The target is ubiquitinyl hydrolase 1.

Target sequence: MTEEQFHRKMAAELFNRTWDLLDKKERTTEEVDELIHAGHASRFHWGKVGEPVNLARGEQQLSHIYAVLKRAEPALHHGRRALELCQSHGIADFDLAFAYEALARANSVGGNQPERDRYLGLAREAAKGIAKDEDRNYFLSQLETV

Starting binder: DDDDEASSFAVRRRLLRAMVEYYVREIRRKDSGASDAEIRKEVEAEAEKLFKEMIPRERMRLEQVLDVLLDERLQ

Modelled complex:
């Protein structure tokens, strides 16, 4: 196994472990610790071998972790990184839409209603750029939970 | 962990692994001279038929897994 293959394997497996933990109804203290470690380790490994879209998705996942944990500052930090990667690399479709959704959700957690509403508007506008109708409908259904 | 055996993603990951193993074996059987790059391209094309009907998060997760599975199987 090459060094590149090792990093890609770790990045993908930890990303998926992170989503498995996020999908649980309840998490123990140990599972919360694992969630944070796995999310950051996944993003670190993408940093070695990933394309910009992999980095943006890793940042979006970290933003979502901290929103679930009700930690507004890191949710905002990583949401901004996801959006910056999307904008600087021309990443569009559902990735751009979810970067805006992440910032709306992070601002909701932080009690910043004006910024939440602003990013909801940007997310709805970005949804127009989602090519597949099924993807757009899924995105809008997730946006309604903000 | 044991709770993941029933998860929809865990089932789809197992199906994707089986599909990769099947198609790599069949492509090599039909064309023993096929390169790893050619096999990867053909398996990716078959996987896309599966992925196009998935929600974005599940599709994204399985696309990443596909790369790992192909690395393992073709290495």
């Amino acid at each position: 196994m090459t060094e590149e293959q090792f990093h890609r394997k770790m990045a993908a497996e930890l990303f998926n472990r992170t989503w498995d933990l996020l999908d649980k109804k309840e998490r123990t203290t140990e599972e919360v610790d694992e969630l944070i470690h796995a999310g950051h380790a996944s993003r670190f490994h993408w940093g070695k071998v990933g394309e910009p879209v992999n980095l943006a998705r890793g940042e979006q996942q970290l933003s979502h972790i901290y929103a679930v944990l009700k930690r507004a500052e890191p949710a905002l930090h990583h949401g901004r990184r996801a959006l910056e990667l999307c904008q600087s690399h021309g990443i569009a479709d559902f990735d751009l839409a979810f970067a805006y959704e992440a910032l709306a959700r992070a601002n909701s957690v932080g009690g910043n209603q004006p910024e939440r509403d602003r990013y909801l508007g940007l997310a709805r506008e970005a949804a127009k750029g989602i090519a597949k109708d099924e993807d757009r409908n899924y995105f809008l259904s997730q946006l309604e939970t903000v | 962990d044991d709770d993941d055996e029933a998860s929809s993603f865990a089932v789809r990951r197992r199906l994707l692994r089986a599909m990769v193993e099947y198609y790599v074996r069949e492509i090599r059987r039909k064309d023993s001279g096929a390169s790893d790059a050619e096999i990867r391209k053909e398996v990716e094309a078959e996987a896309e038929k599966l992925f196009k009907e998935m929600i974005p998060r599940e599709r994204m997760r399985l696309e990443q897994v596909l790369d790992v599975l192909l690395d393992e199987r073709l290495q």

All structures and binding effects described here are computed predictions, not measurements.

The first mutant is K52->F + R61->K. Binder K52 makes a backbone hydrogen bond to target K132, while R61 lies against target F15, N16 and W19, hydrogen-bonds to N16 and forms a salt bridge with D20. Following these replacements, predicted binding is essentially unaltered, and the starting design remains the baseline. F52 has no stable contact, and K61 holds on to N16 and D20 but leaves the aromatic rings. The lost contacts seem dispensable, or are offset by small shifts such as binder M60 reaching target F94.

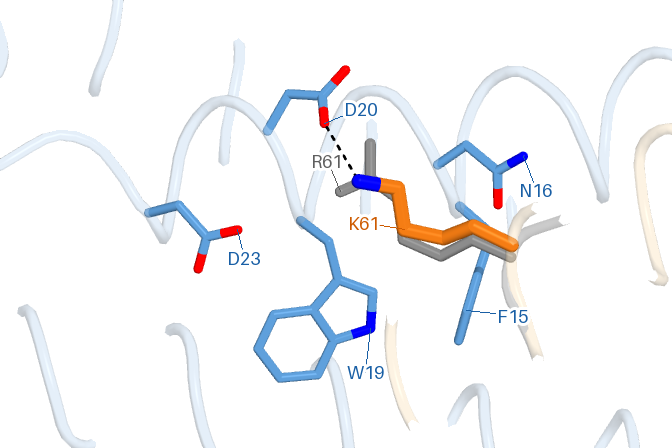
Binder R61->K beside target F15, N16, W19 and D20, with the old side chain gray, the new one orange and target residues blue. Each close-up shows one of several predicted models, with close polar atoms joined by dashes; a bond that most other predictions lack is treated as absent in the text.

Next is S8->R + P56->L. Binder S8 has no lasting contact, and P56, in the third helix, rests on target F94, D135 and Y138. The predicted annotation is affinity-enhancing, and this mutant becomes the baseline. Binder R8 makes no stable contact either, and L56 has the same partners as the proline. Leucine could suit this largely aromatic patch, but the contacts do not show which replacement matters.

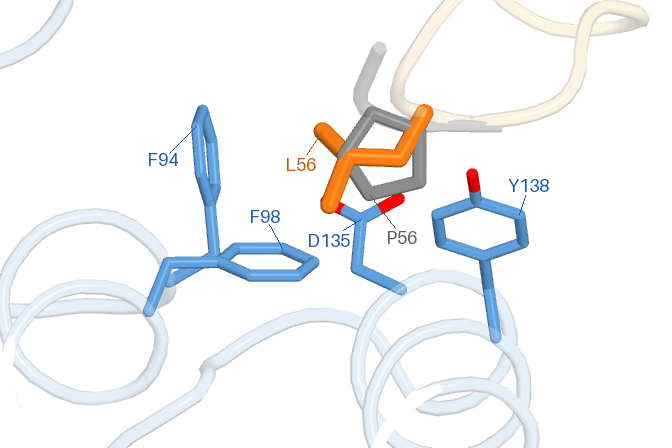
Binder P56->L among target F94, F98, D135 and Y138.

D2->H + R57->Y + D71->K alters both ends of the interface. Binder D2 lies along target D23, K24 and K25, hydrogen-bonding to the K25 backbone. Binder R57 contacts target W19 and Y138 and pairs with D23, while binder D71 touches target Q5 and pairs with R8. In simulations, the mutant is predicted to bind far less favorably than the baseline. It has no reliable placement on the target. Tyrosine cannot keep the D23 salt bridge, and lysine brings a like charge toward target R8, so either could contribute.

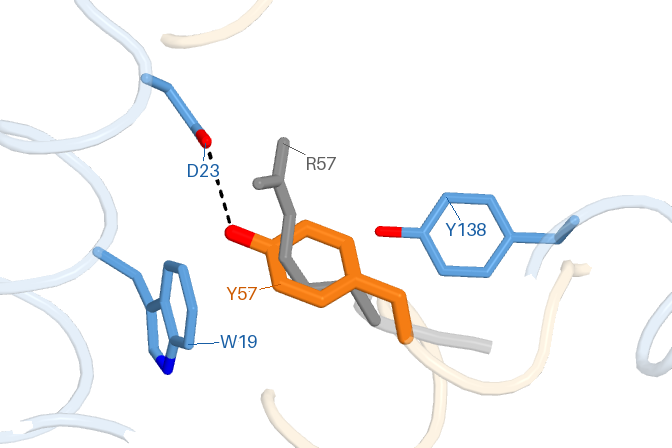
Binder R57->Y near target W19, D23 and Y138.

F9->L + R57->E + D71->N changes the same two salt-bridging residues, along with binder F9, which rests on target N16. Following these replacements, predicted binding is sharply reduced. The model finds no convincing arrangement. Glutamate facing target D23 would turn attraction into repulsion, a plausible cause, though the smaller L9 and uncharged N71 may add to it.

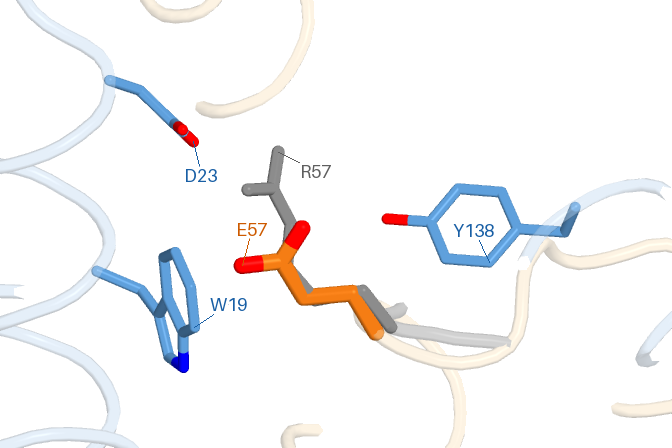
Binder R57->E, with the mutant overlaid on the earlier pose, near target W19, D23 and Y138.

D2->F + D71->E replaces the binder aspartates that meet target D23 to K25 and target Q5 and R8, respectively. The computed annotation is strongly affinity-reducing. The bound position is again uncertain, even with binder R57 intact. Since E71 keeps its charge, suspicion falls on removing an acid from beside the target's lysines, but the longer reach of glutamate could also matter.

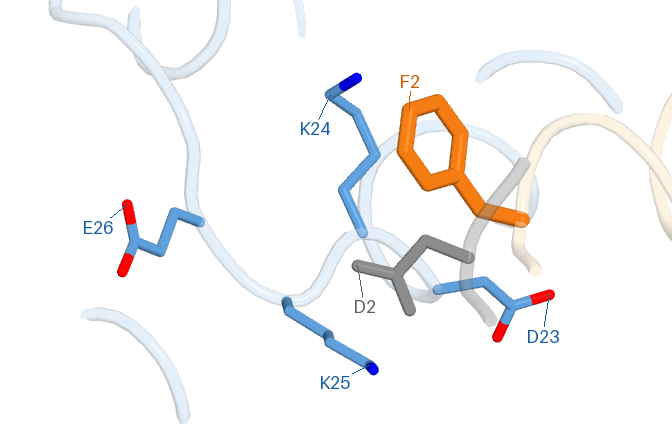
Binder D2->F beside target D23, K24, K25 and E26.

D2->P + E5->P + F9->A concentrates on the binder's N-terminal end, where D2 meets target D23 to K25, E5 sits near the like charge of target D23, and F9 covers target N16. The modelled mutant binds much less favorably than the baseline. No dependable complex emerges. Losing both the acid at position 2 and the ring at position 9 may loosen this end, and the prolines may reshape it.

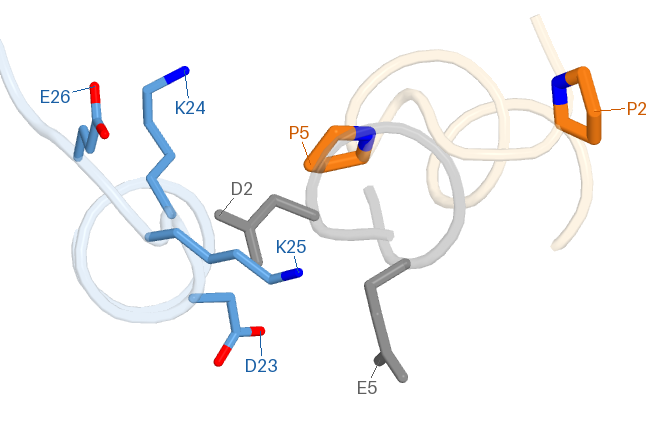
Binder D2->P + E5->P, with the mutant overlaid on the earlier pose, near target D23 to E26.

E26->A + L56->P changes a binder glutamate with no regular partner and restores the proline against target F94, D135 and Y138. Following these replacements, predicted binding is about the same, so the baseline keeps E26 and L56. P56 touches the same residues, A26 stays clear, and binder R13 gains a salt bridge with target E13. Position 56 appears to accept either side chain, which cautions against crediting leucine alone for the earlier gain.

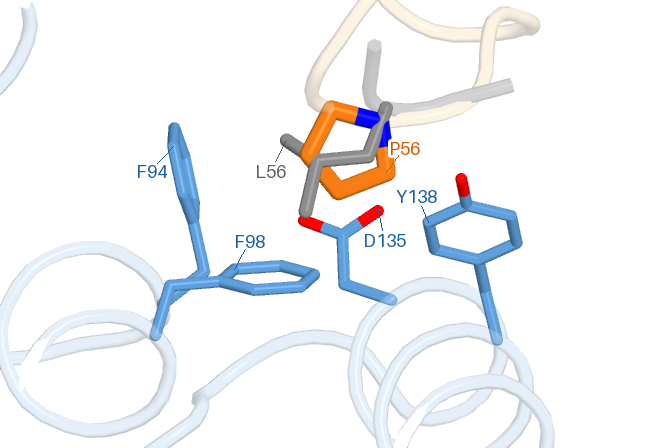
Binder L56->P among target F94, F98, D135 and Y138.

In D2->R + F9->P + V68->R, the outgoing binder residues contact target D23 to K25, N16 and K9, respectively. The predicted annotation is strongly affinity-reducing. The binder cannot be placed with confidence. Both arginines would approach target lysines, and proline at position 9 could disrupt the first helix, leaving several possible causes.

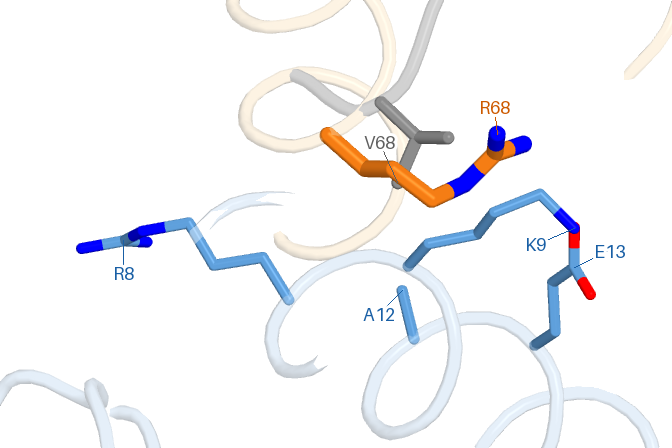
Binder V68->R near target R8, K9, A12 and E13.

D67->E + V68->I lengthens neighbouring binder side chains: D67 grazes target R8, and V68 sits against target K9. In simulations, this mutant is expected to bind far less favorably than the baseline. E67 has no stable contact, while I68 keeps K9 and adds target A12. These contacts do not explain so large a drop, though there may be little room for extra bulk along this target helix.

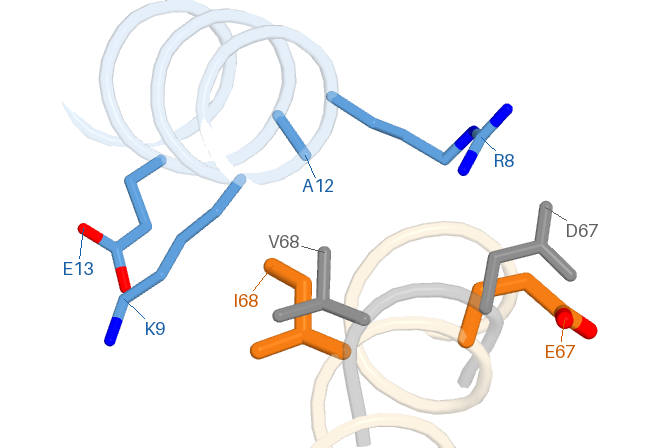
Binder D67->E + V68->I facing target R8, K9, A12 and E13.

The next mutant is E53->G + R61->Q + D67->P + R73->E. Binder E53 and R73 have no lasting partners, and D67 only brushes target R8. Binder R61 contacts target N16 and W19, with hydrogen bonds to N16 and a salt bridge to D20. Following these replacements, predicted binding is enhanced, and all four enter the baseline.

Q61 gives up the salt bridge but fits against target F15, N16 and W19, still hydrogen-bonding to N16. Binder P67 and V68 now rest on target R8, which loses its salt bridge with binder D71. G53 and E73 make no stable contact. Closer packing may outweigh the lost charge pairs, although no single replacement can take the credit.

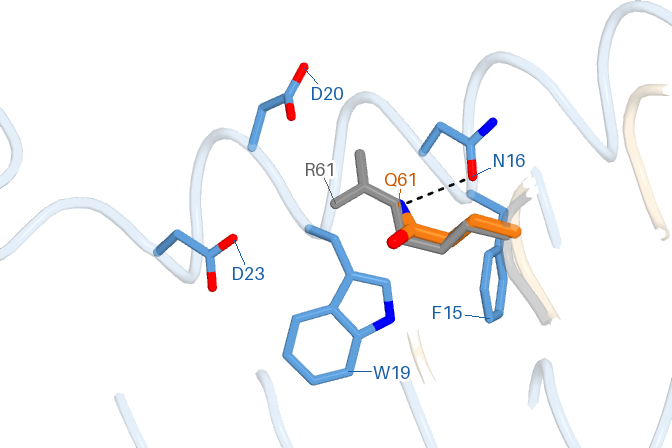
Binder R61->Q beside target F15, N16, W19 and D20.

L56->F + R57->E + Q61->N + E72->Y runs along the third helix. Binder L56 meets target F94, D135 and Y138; binder R57 meets W19, Y138 and D23; and binder Q61 meets F15, N16 and W19. Binder E72 pairs with target K9, close to the like charge of E13. The computed annotation is strongly affinity-reducing. No trustworthy pose results. Repulsion between binder E57 and target D23 is again plausible, perhaps compounded by a bulkier F56, a shorter N61 and the loss of K9's partner.

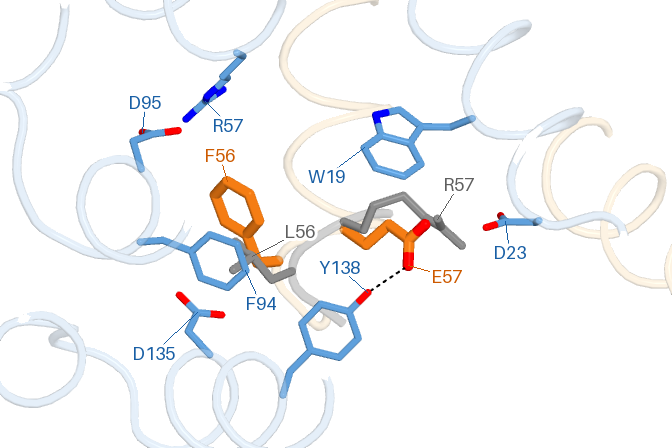
Binder L56->F + R57->E near target W19, D23, F94, D135 and Y138.

In D2->L + Q64->A, binder D2 has no persistent contact in the current baseline, and Q64 lies against target W46. The modelled mutant binds about as favorably as the baseline, and neither replacement is kept. L2 is also free of the target, while A64 retains W46 and touches target A12. A small side chain seems sufficient at 64, and position 2 appears tolerant once it is disengaged.

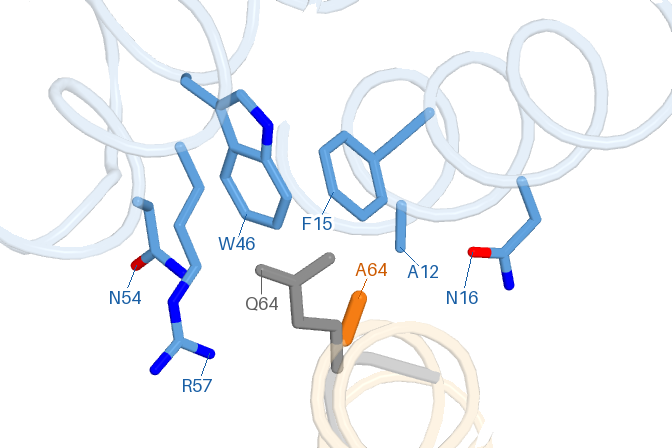
Binder Q64->A near target A12, F15, N16 and W46.

E5->P + V65->L changes binder E5, now without a regular partner, and V65, which skims target A12 and N16. Following these replacements, predicted binding is enhanced, giving a new baseline. P5 lightly touches target D23, and L65 extends its faint contact to target E13. Binder Q64 and Q75 gain hydrogen bonds to target R57 and Q5, respectively. Removing an acid near D23 or filling space at 65 could help, and P5 by itself now seems an unlikely explanation for the earlier loss that included it.

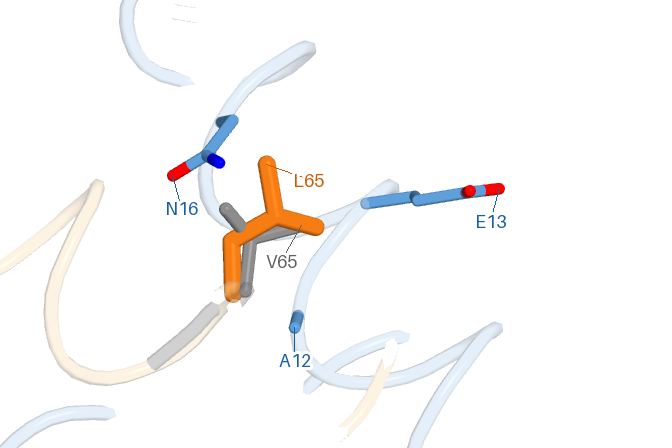
Binder V65->L beside target A12, E13 and N16.

A45->V + I55->E pairs a binder position lacking stable contact, A45, with the loop residue I55, which leans on target Y138. The predicted annotation is affinity-neutral, and the baseline stands. V45 stays clear and E55 still meets Y138. The ring probably needs only some side chain to lie against, which glutamate's methylene groups can supply.

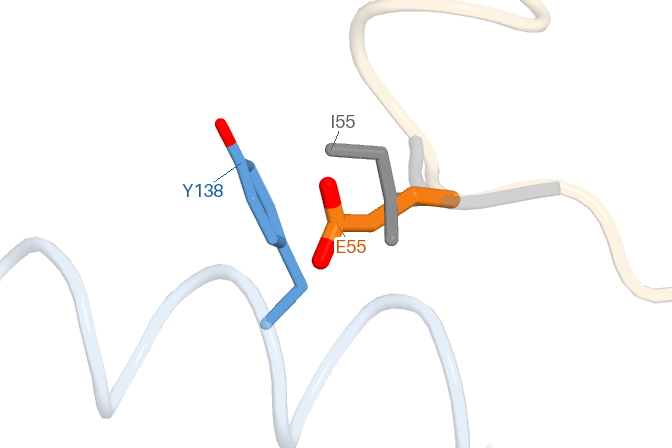
Binder I55->E beside target Y138.

In A6->I + L15->G + E63->Q, binder A6 just reaches target D20, while L15 and E63 have no lasting target contact. In simulations, the mutant is predicted to bind more favorably than the baseline, and it takes over that role. I6 spreads across target D20, D23 and K24, whereas G15 and Q63 remain out of contact. The larger nonpolar side chain offers the most visible explanation, though it is not tested alone.

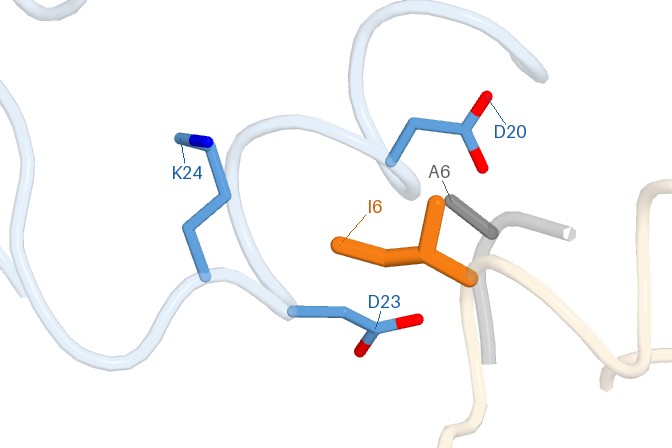
Binder A6->I beside target D20, D23 and K24.

P5->Y + I55->K + R59->K + D71->Y replaces binder residues spread around the site. P5 rests on target D23, I55 on target Y138 and D71 on target Q5, while R59 pairs with target D135 near the like charge of K132. Following these replacements, predicted binding is greatly reduced.

Binder K55 and K59 keep their predecessors' contacts, and Y71 keeps Q5 while reaching target M1 and the T2 backbone. However, Y5 only grazes target K24, binder I6 leaves target D20 and D23, and binder P67 leaves target R8. The bulky tyrosines may be levering neighbouring residues away from the surface.

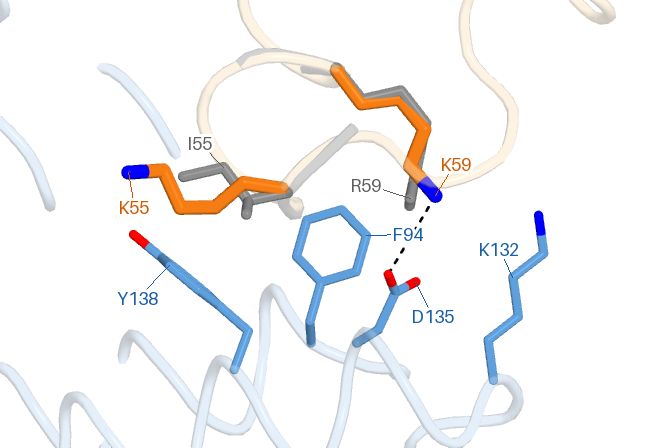
Binder I55->K + R59->K near target F94, K132, D135 and Y138.

R13->A + R57->Y + R59->Q removes three binder arginines. R13 brushes target D20, R57 contacts target W19 and Y138 and pairs with D23, and R59 pairs with target D135. The computed annotation is strongly affinity-reducing. A13 and Q59 have no stable contact, Y57 keeps only Y138, and binder P5 and I6 lose their hold on target D23. Losing the salt bridges and the W19 contact probably outweighs the new contacts of binder I55 and L56 with target E134 and D135.

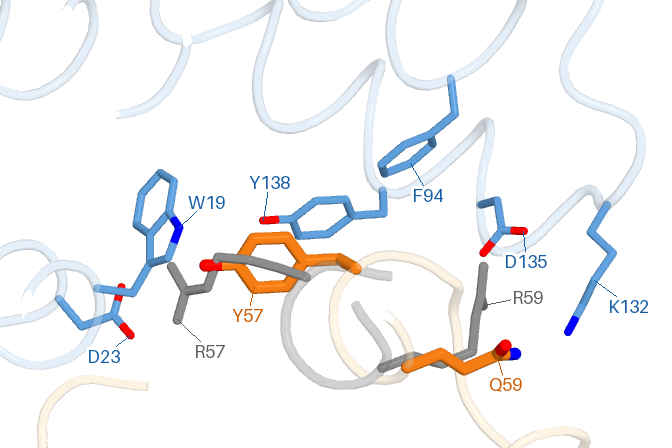
Binder R57->Y + R59->Q near target W19, D23, K132, D135 and Y138.

The best design overall carries E5->P + A6->I + S8->R + L15->G + E53->G + P56->L + R61->Q + E63->Q + V65->L + D67->P + R73->E. It is predicted to bind far better than the start, with a confidently modelled interface.

Final binder: DDDDPISRFAVRRRGLRAMVEYYVREIRRKDSGASDAEIRKEVEAEAEKLFKGMILRERMQLQQLLPVLLDEELQ

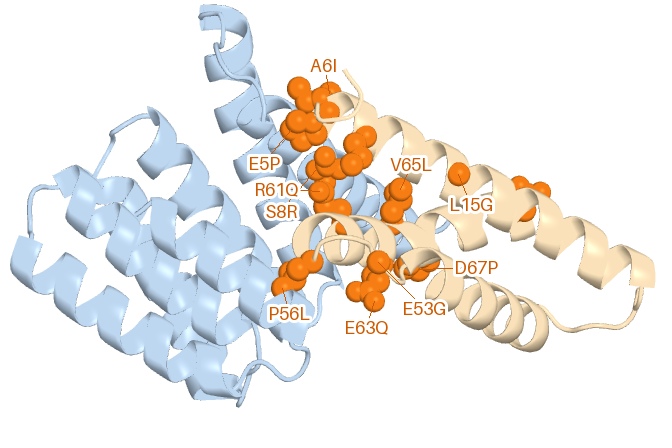
The whole final complex, with the target pale blue, the binder pale orange and side chains that differ from the start shown as orange spheres.

The predictions favor an interface carried by the binder's third helix. Arginine at binder position 57 has the strongest support: it lies against target W19 and Y138 while pairing with D23, and every mutant replacing it fares far worse, though always with other changes. Around it, the favored binder has leucine or proline at 56 against the target's aromatic patch, a positive charge at 59 for target D135, methionine at 60 against target F15 and R57, and glutamine at 61 to cover target F15 and W19 and hydrogen-bond to N16. Binder positions 55 and 64 appear more forgiving.

Further along, the models favor compact P67 and V68 against target R8 and K9, D71 beside target Q5, and E72 paired with target K9. In the first helix, they favor nonpolar P5 and I6 over the target's D20 to K24 stretch, with F9 retained against target N16. The changes to avoid, all inferred from combined replacements, are an acid or tyrosine at binder 57, bulky rings at 5 or 71, larger side chains at 68, and loss of the ring at 9.